The target is a DUF6894 domain-containing protein from Sphingomonas.

Target sequence: MPRFYFDLYNGLGLTKDEEGQAAPDEGAARDLAIESIRSLLGDEVQGGELDLRGRVEIKRDTGEVVMQVRFDEAVSVRLPEESRHH

Starting binder sequence: QNYSKRYIKIFEELVDFVIERFKARGNDKVSKLSIKLHFRQYVKKYVKEHGGIDEKEFIKLFTEYLRKHLGELYVDIDKLEKELEKFLEEQ

Structure prediction before any mutation:
Amino acid sequence: MPRFYFDLYNGLGLTKDEEGQAAPDEGAARDLAIESIRSLLGDEVQGGELDLRGRVEIKRDTGEVVMQVRFDEAVSVRLPEESRHH
Amino acid sequence: QNYSKRYIKIFEELVDFVIERFKARGNDKVSKLSIKLHFRQYVKKYVKEHGGIDEKEFIKLFTEYLRKHLGELYVDIDKLEKELEKFLEEQ
């Protein structure tokens, strides 16, 4: 199976994935990234915060960036309409 | 820094060790990537606040993470921590 590397960009800066992880294809790698982002955000919500500024950059062992998944692509956020009045 | 280079390989082995224990209990929904990404944030915050991390601090932080985020099982954390320490000594 191909090996993908999942670099995280957020308020703590860049956290490189030194080991990578095997996944059968790019779609599977994307699903893994989404799941991991949701886990990170869920922990933040437990602490009373939600910061959607960030992304995971998915790379192959060559360093080629295959894709990225933004935090705001991994979840849907709905706000009360009343809080957005003109 | 005690963490970044010294523990990278050991960390993957720790995660594999934990995944195997959850699978043995019938829980195969635990994601290796989620643990790796999520816990690295805890380590990064810890190092920022304390200037570094040693092996015992790393194990304690990891067991605290597991209790908080994967504690759907009633796990004897003291036993798990000792097993992790023994596993690391054998590496």

All structures and binding effects described here come from computation rather than measurement.

The mutant with I to Y at position 8 is predicted to bind about as tightly as the reference, the best design so far, which here is the starting binder. In the binder's first helix, I8 rests against target loop residues E18 and E19, whereas Y8 only grazes target T15, K16 and E19. Close packing here seems to contribute little, and the mutation is not kept.

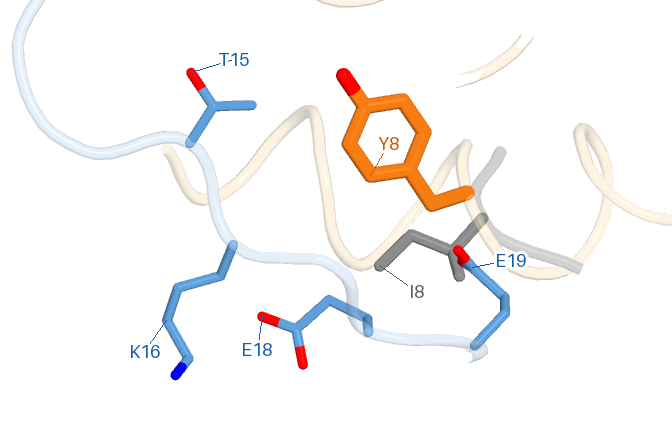
I to Y at binder position 8 near target T15, K16, E18 and E19, with the old side chain gray, the new one orange and target residues blue. The close-ups each come from a single predicted structure, whose polar contacts are dashed; only those that persist from model to model count as bonds in the text.

When K to E at position 86 is introduced into the reference, predicted binding holds steady. Neither residue makes a lasting contact with the target from this spot in the fourth helix, which probably explains why the charge reversal is tolerated. The reference is unchanged.

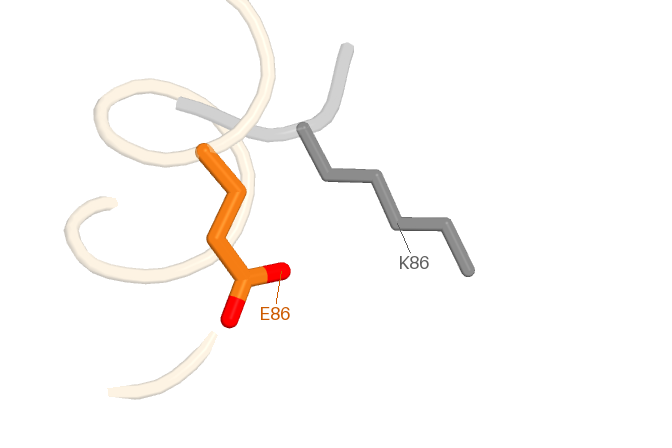
K to E at binder position 86, with the old binder overlaid on the new pose and no target residue near enough to draw.

With L to E at position 37 and K to Q at position 44, the complex is expected to form far less readily. Both lie in the second helix, where L37 lightly contacts target F6, L8, S36 and L40, and K44 hydrogen-bonds to target T15 and the backbone of target L12 and L14. The mutant cannot be placed reliably on the target. A charge facing a largely hydrophobic patch may be costly, as may losing the lysine, and both mutations are discarded.

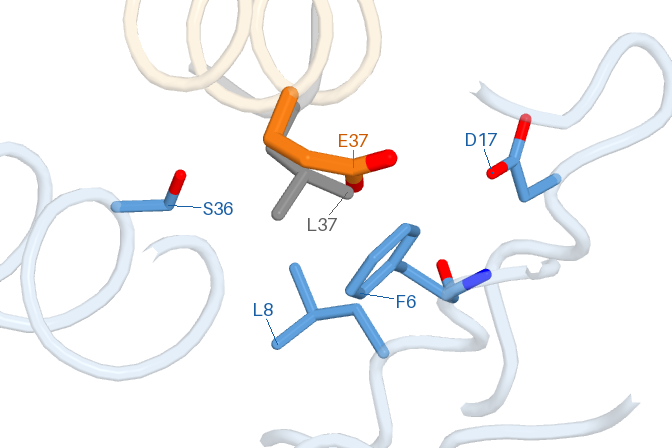
L to E at binder position 37, overlaid on the earlier pose, with target F6, L8, D17 and S36.

After E to K at position 12, S to A at position 34 and Y to W at position 42, the modelled interface is about as stable as before. Binder K12 turns a like-charge approach to target E19 into a salt bridge. However, A34 keeps only its backbone hydrogen bond to target S36, and W42 loses the tyrosine's hydrogen bond to target D43. Gains and losses may cancel, and none of the mutations is retained.

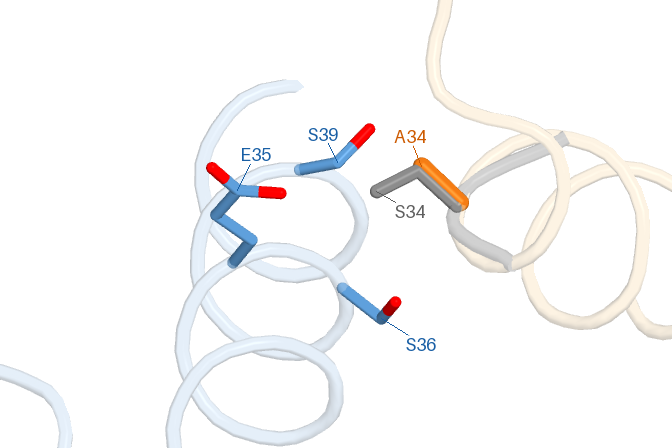
S to A at binder position 34, with target E35, S36 and S39.

Predicted binding after S to M at position 34, R to K at position 40 and Y to R at position 42 is essentially the same. Binder M34 gives up hydrogen bonding to target S36 and leans on target S39. K40 preserves the arginine's contact with target T15 and salt bridge to target E19, while R42 pairs with target D43. These look like comparable exchanges, and the reference stands.

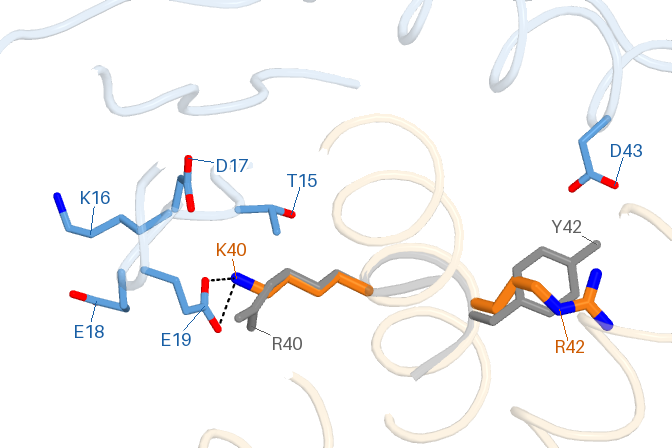
R to K at binder position 40 and Y to R at position 42, with target T15 through E19 and D43.

The computed outcome of L to Y at position 37 is a loss of binding. The leucine touches target F6, L8, S36 and L40 only lightly, yet no dependable binding pose emerges with tyrosine. The space probably cannot accommodate a large ring with a polar tip, and L37 stays.

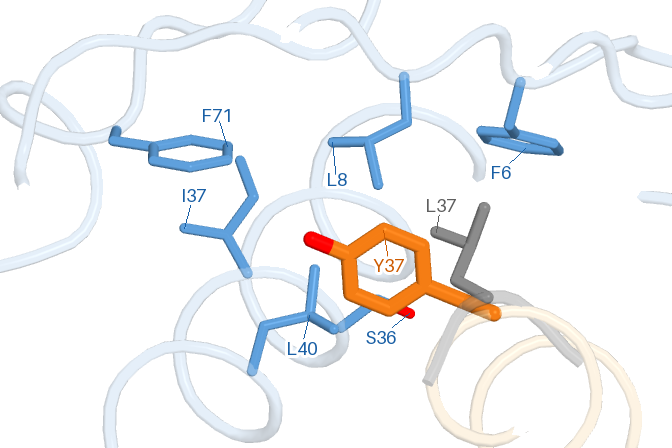
L to Y at binder position 37, overlaid on the earlier pose, with target F6, L8, S36, I37, L40 and F71.

The mutant with N in place of K at position 9 is predicted to be on par with the reference. Both side chains merely brush target E19 from the first helix, and binder K32 picks up a contact with target Q21. Position 9 appears peripheral, and the mutation is set aside.

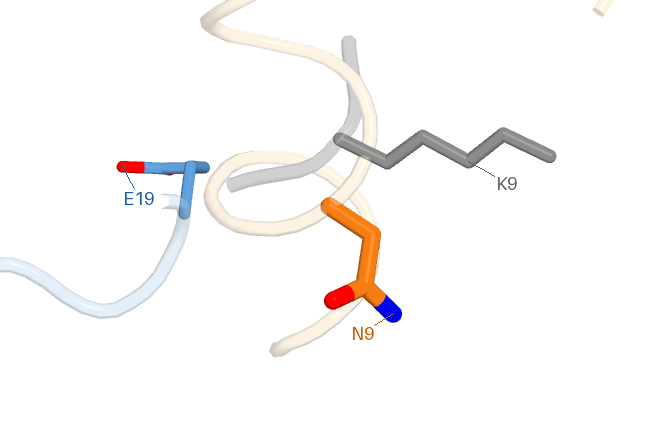
K to N at binder position 9, with target E19.

When E to R at position 12 and E to K at position 72 are introduced, predicted binding improves. Binder R12 still lies against target E19 but removes the clash of like charges, while position 72, in the third helix, stays clear of the target. Binder K36 and K68 lose salt bridges to target D17 and D43, respectively, so the contacts alone do not explain the gain. A more positive binder may suit this acidic surface, although neither mutation is tested alone. This mutant becomes the reference.

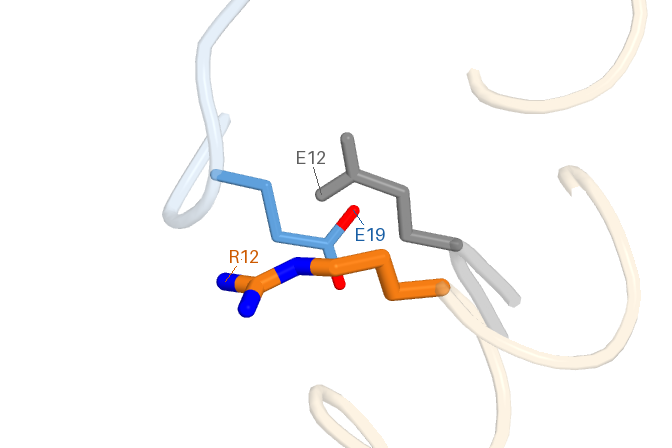
E to R at binder position 12, with target E19.

With I to D at position 8 and K to Y at position 44, the complex is expected to form less readily. Binder D8 loses most of the isoleucine's packing and brings negative charge near target E18. Y44 rests on target L12 but lacks the lysine's hydrogen bonds to target T15 and the loop backbone. Either change could be responsible, and neither is kept.

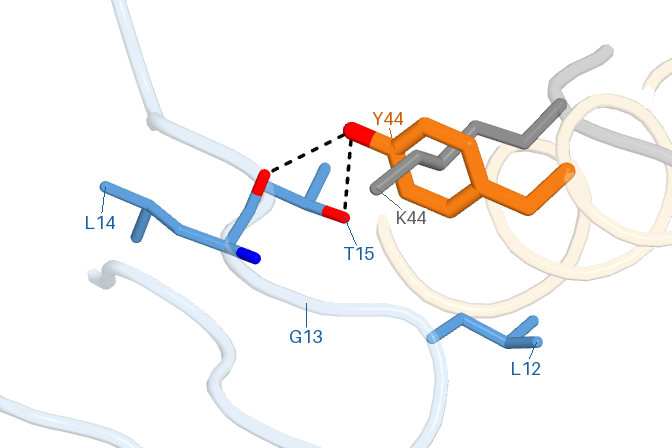
K to Y at binder position 44, with target L12, G13, L14 and T15.

After R to A at position 40, the modelled interface is more stable. In the reference, binder R40 lies against target T15 and forms a salt bridge with target D17. Alanine hardly reaches T15, but binder K36 regains its own bridge to D17. The two basic side chains, one helical turn apart, may have been competing for that acid. The mutant is the new reference.

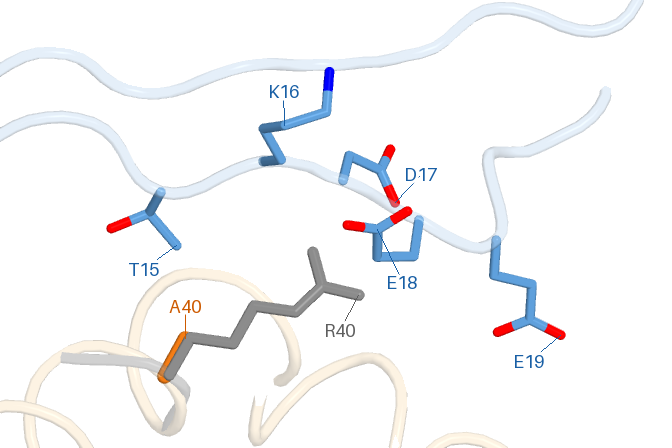
R to A at binder position 40, with target T15 through E19.

Predicted binding after R to N at position 12 is weaker. In the current reference, binder R12 forms a salt bridge with target E19, whereas the neutral asparagine only touches it. Binder K32 pairs with E19 instead, and binder K36 loses its hydrogen bond to the backbone of target G20. The result suggests that positive charge at position 12 is useful, and R12 is retained.

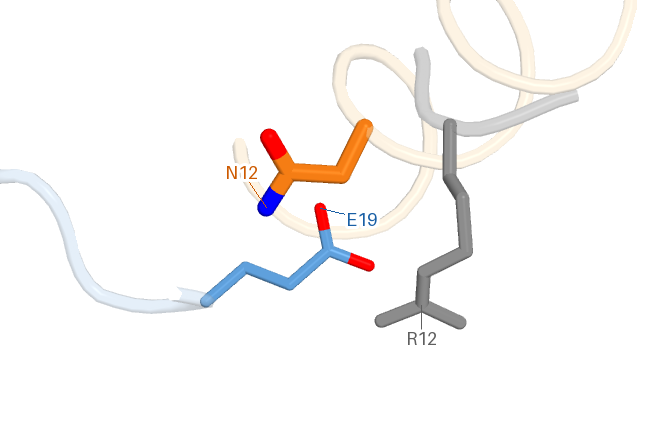
R to N at binder position 12, with target E19.

The computed outcome of L to V at position 33 is no real change in binding. Valine, in the second helix, keeps the contacts with target F6 and L32 and the backbone hydrogen bond to target Q21, while its packing shifts from target S36 to Q21. Either aliphatic residue seems adequate, and the reference stays as it is.

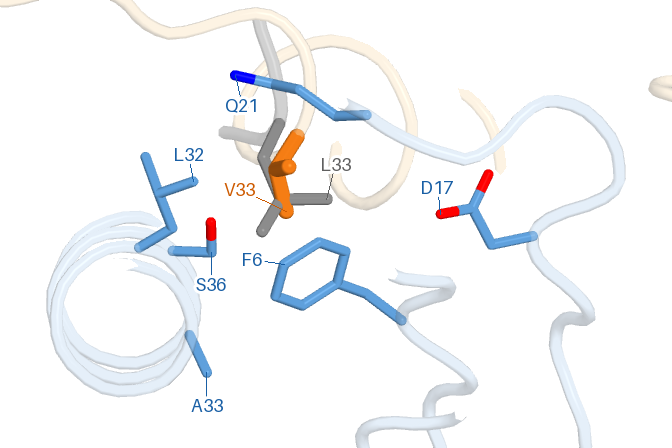
L to V at binder position 33, with target F6, D17, Q21, L32, A33 and S36.

The mutant combining L to V at position 33, K to R at position 36 and E to I at position 81 is predicted to bind far more tightly than the reference. Binder V33 behaves as it does alone. R36 keeps the salt bridge to target D17 and the hydrogen bond to the target G20 backbone, and lies along target E19 rather than pairing with it. I81, in the fourth helix, does not engage the target. Elsewhere, binder H38 gains a hydrogen bond to target S39, and binder S34 loses one to target S36.

Because V33 alone is neutral, the gain presumably involves R36, I81 or the combination, though these modest contact changes do not account for its size. All three mutations are carried forward.

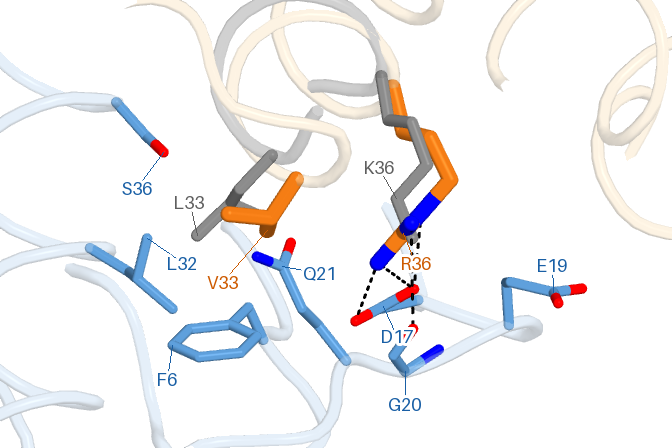
L to V at binder position 33 and K to R at position 36, with target F6, D17, E19, G20, Q21, L32 and S36.

When I to L at position 35 and Q to D at position 41 are introduced, predicted binding declines sharply, and the mutant has no well-defined pose. Binder I35 makes no persistent target contact, but Q41 nestles against target L8 and L12 and hydrogen-bonds to target N10 and T15. Aspartate is shorter, charged and unable to donate hydrogen bonds, making it the likelier cause, although it is not tested alone. Both mutations are dropped.

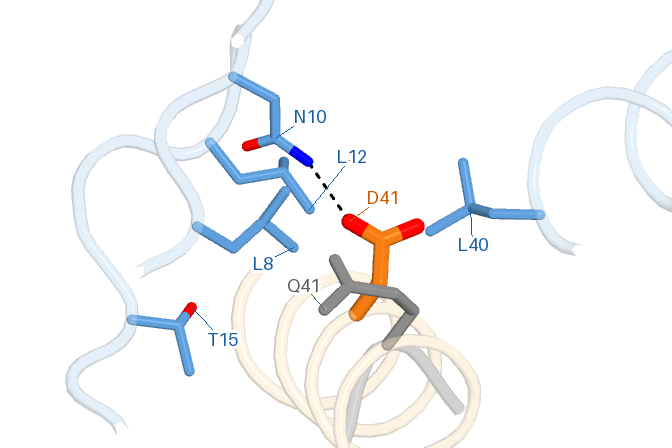
Q to D at binder position 41, with target L8, N10, L12, T15 and L40.

With D to N at position 16, L to I at position 37 and K to Q at position 44, the complex is expected to form less readily. Binder position 16 remains out of contact, and I37 sits more closely against target L8 and L40. Q44 still hydrogen-bonds to target L14 and T15 but loses its hold on target L12, and the backbone bond from binder V33 to target Q21 disappears. The loss cannot be assigned to one mutation, and the reference is unchanged.

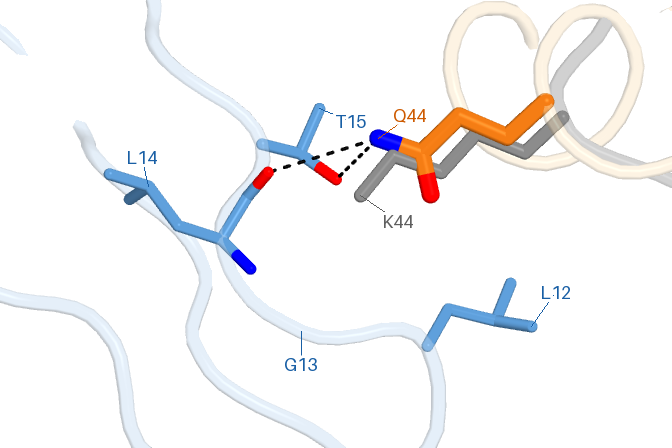
K to Q at binder position 44, with target L12, G13, L14 and T15.

After E to K at position 13, S to E at position 34 and K to Q at position 44, the modelled interface is less stable. Binder K13 does not engage the target, and E34 adds hydrogen bonds to target S36 and S39. Q44 bonds to target N10 and T15 but not to the backbone of target L12 or L14, and binder V33 again loses its bond to target Q21. Every mutant lacking K44 fares worse, which suggests that its long, charged side chain suits this loop, although each carries other changes. These mutations are not kept.

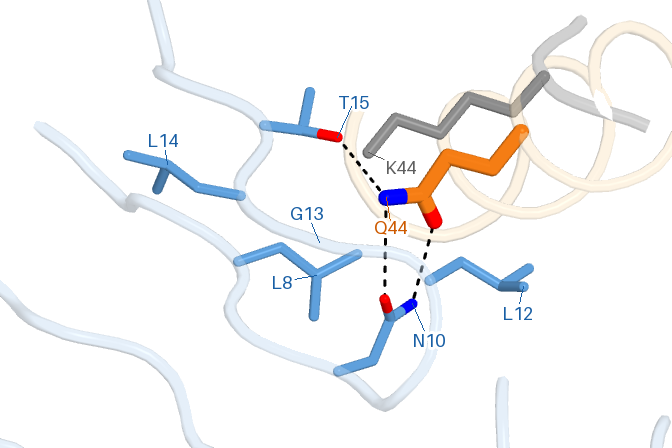
K to Q at binder position 44, with target L8, N10, L12, G13, L14 and T15.

The best design overall carries R12, V33, R36, A40, K72 and I81. It is predicted to bind far better than the starting binder, with a confidently modelled interface.

Final binder sequence: QNYSKRYIKIFRELVDFVIERFKARGNDKVSKVSIRLHFAQYVKKYVKEHGGIDEKEFIKLFTEYLRKHLGKLYVDIDKLIKELEKFLEEQ

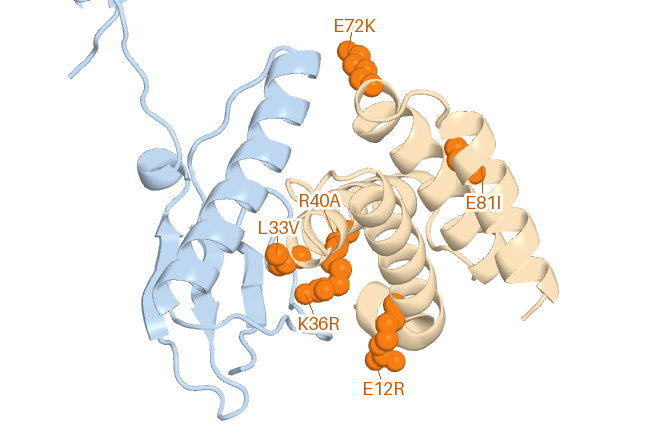
The final complex, with the target pale blue, the binder pale orange and side chains that differ from the start as orange spheres.

The predictions favor a binder whose second helix carries most of the interface. Aliphatic residues at binder positions 33 and 37 face the patch around target F6, L8, L32 and L40, while binder Q41 and K44 hydrogen-bond to the loop from target N10 to T15. Arginines at binder positions 12 and 36 meet target E19 and D17, with alanine preferred to a further arginine at position 40. Binder H38, Y42 and H69 offer hydrogen bonds to target D43, although the histidines are never varied and position 42 appears tolerant.

The predictions disfavor tyrosine at binder position 37 and asparagine at position 12. On the evidence of combined mutants only, they also argue against replacing K44 and against acidic residues at binder positions 8, 37 and 41.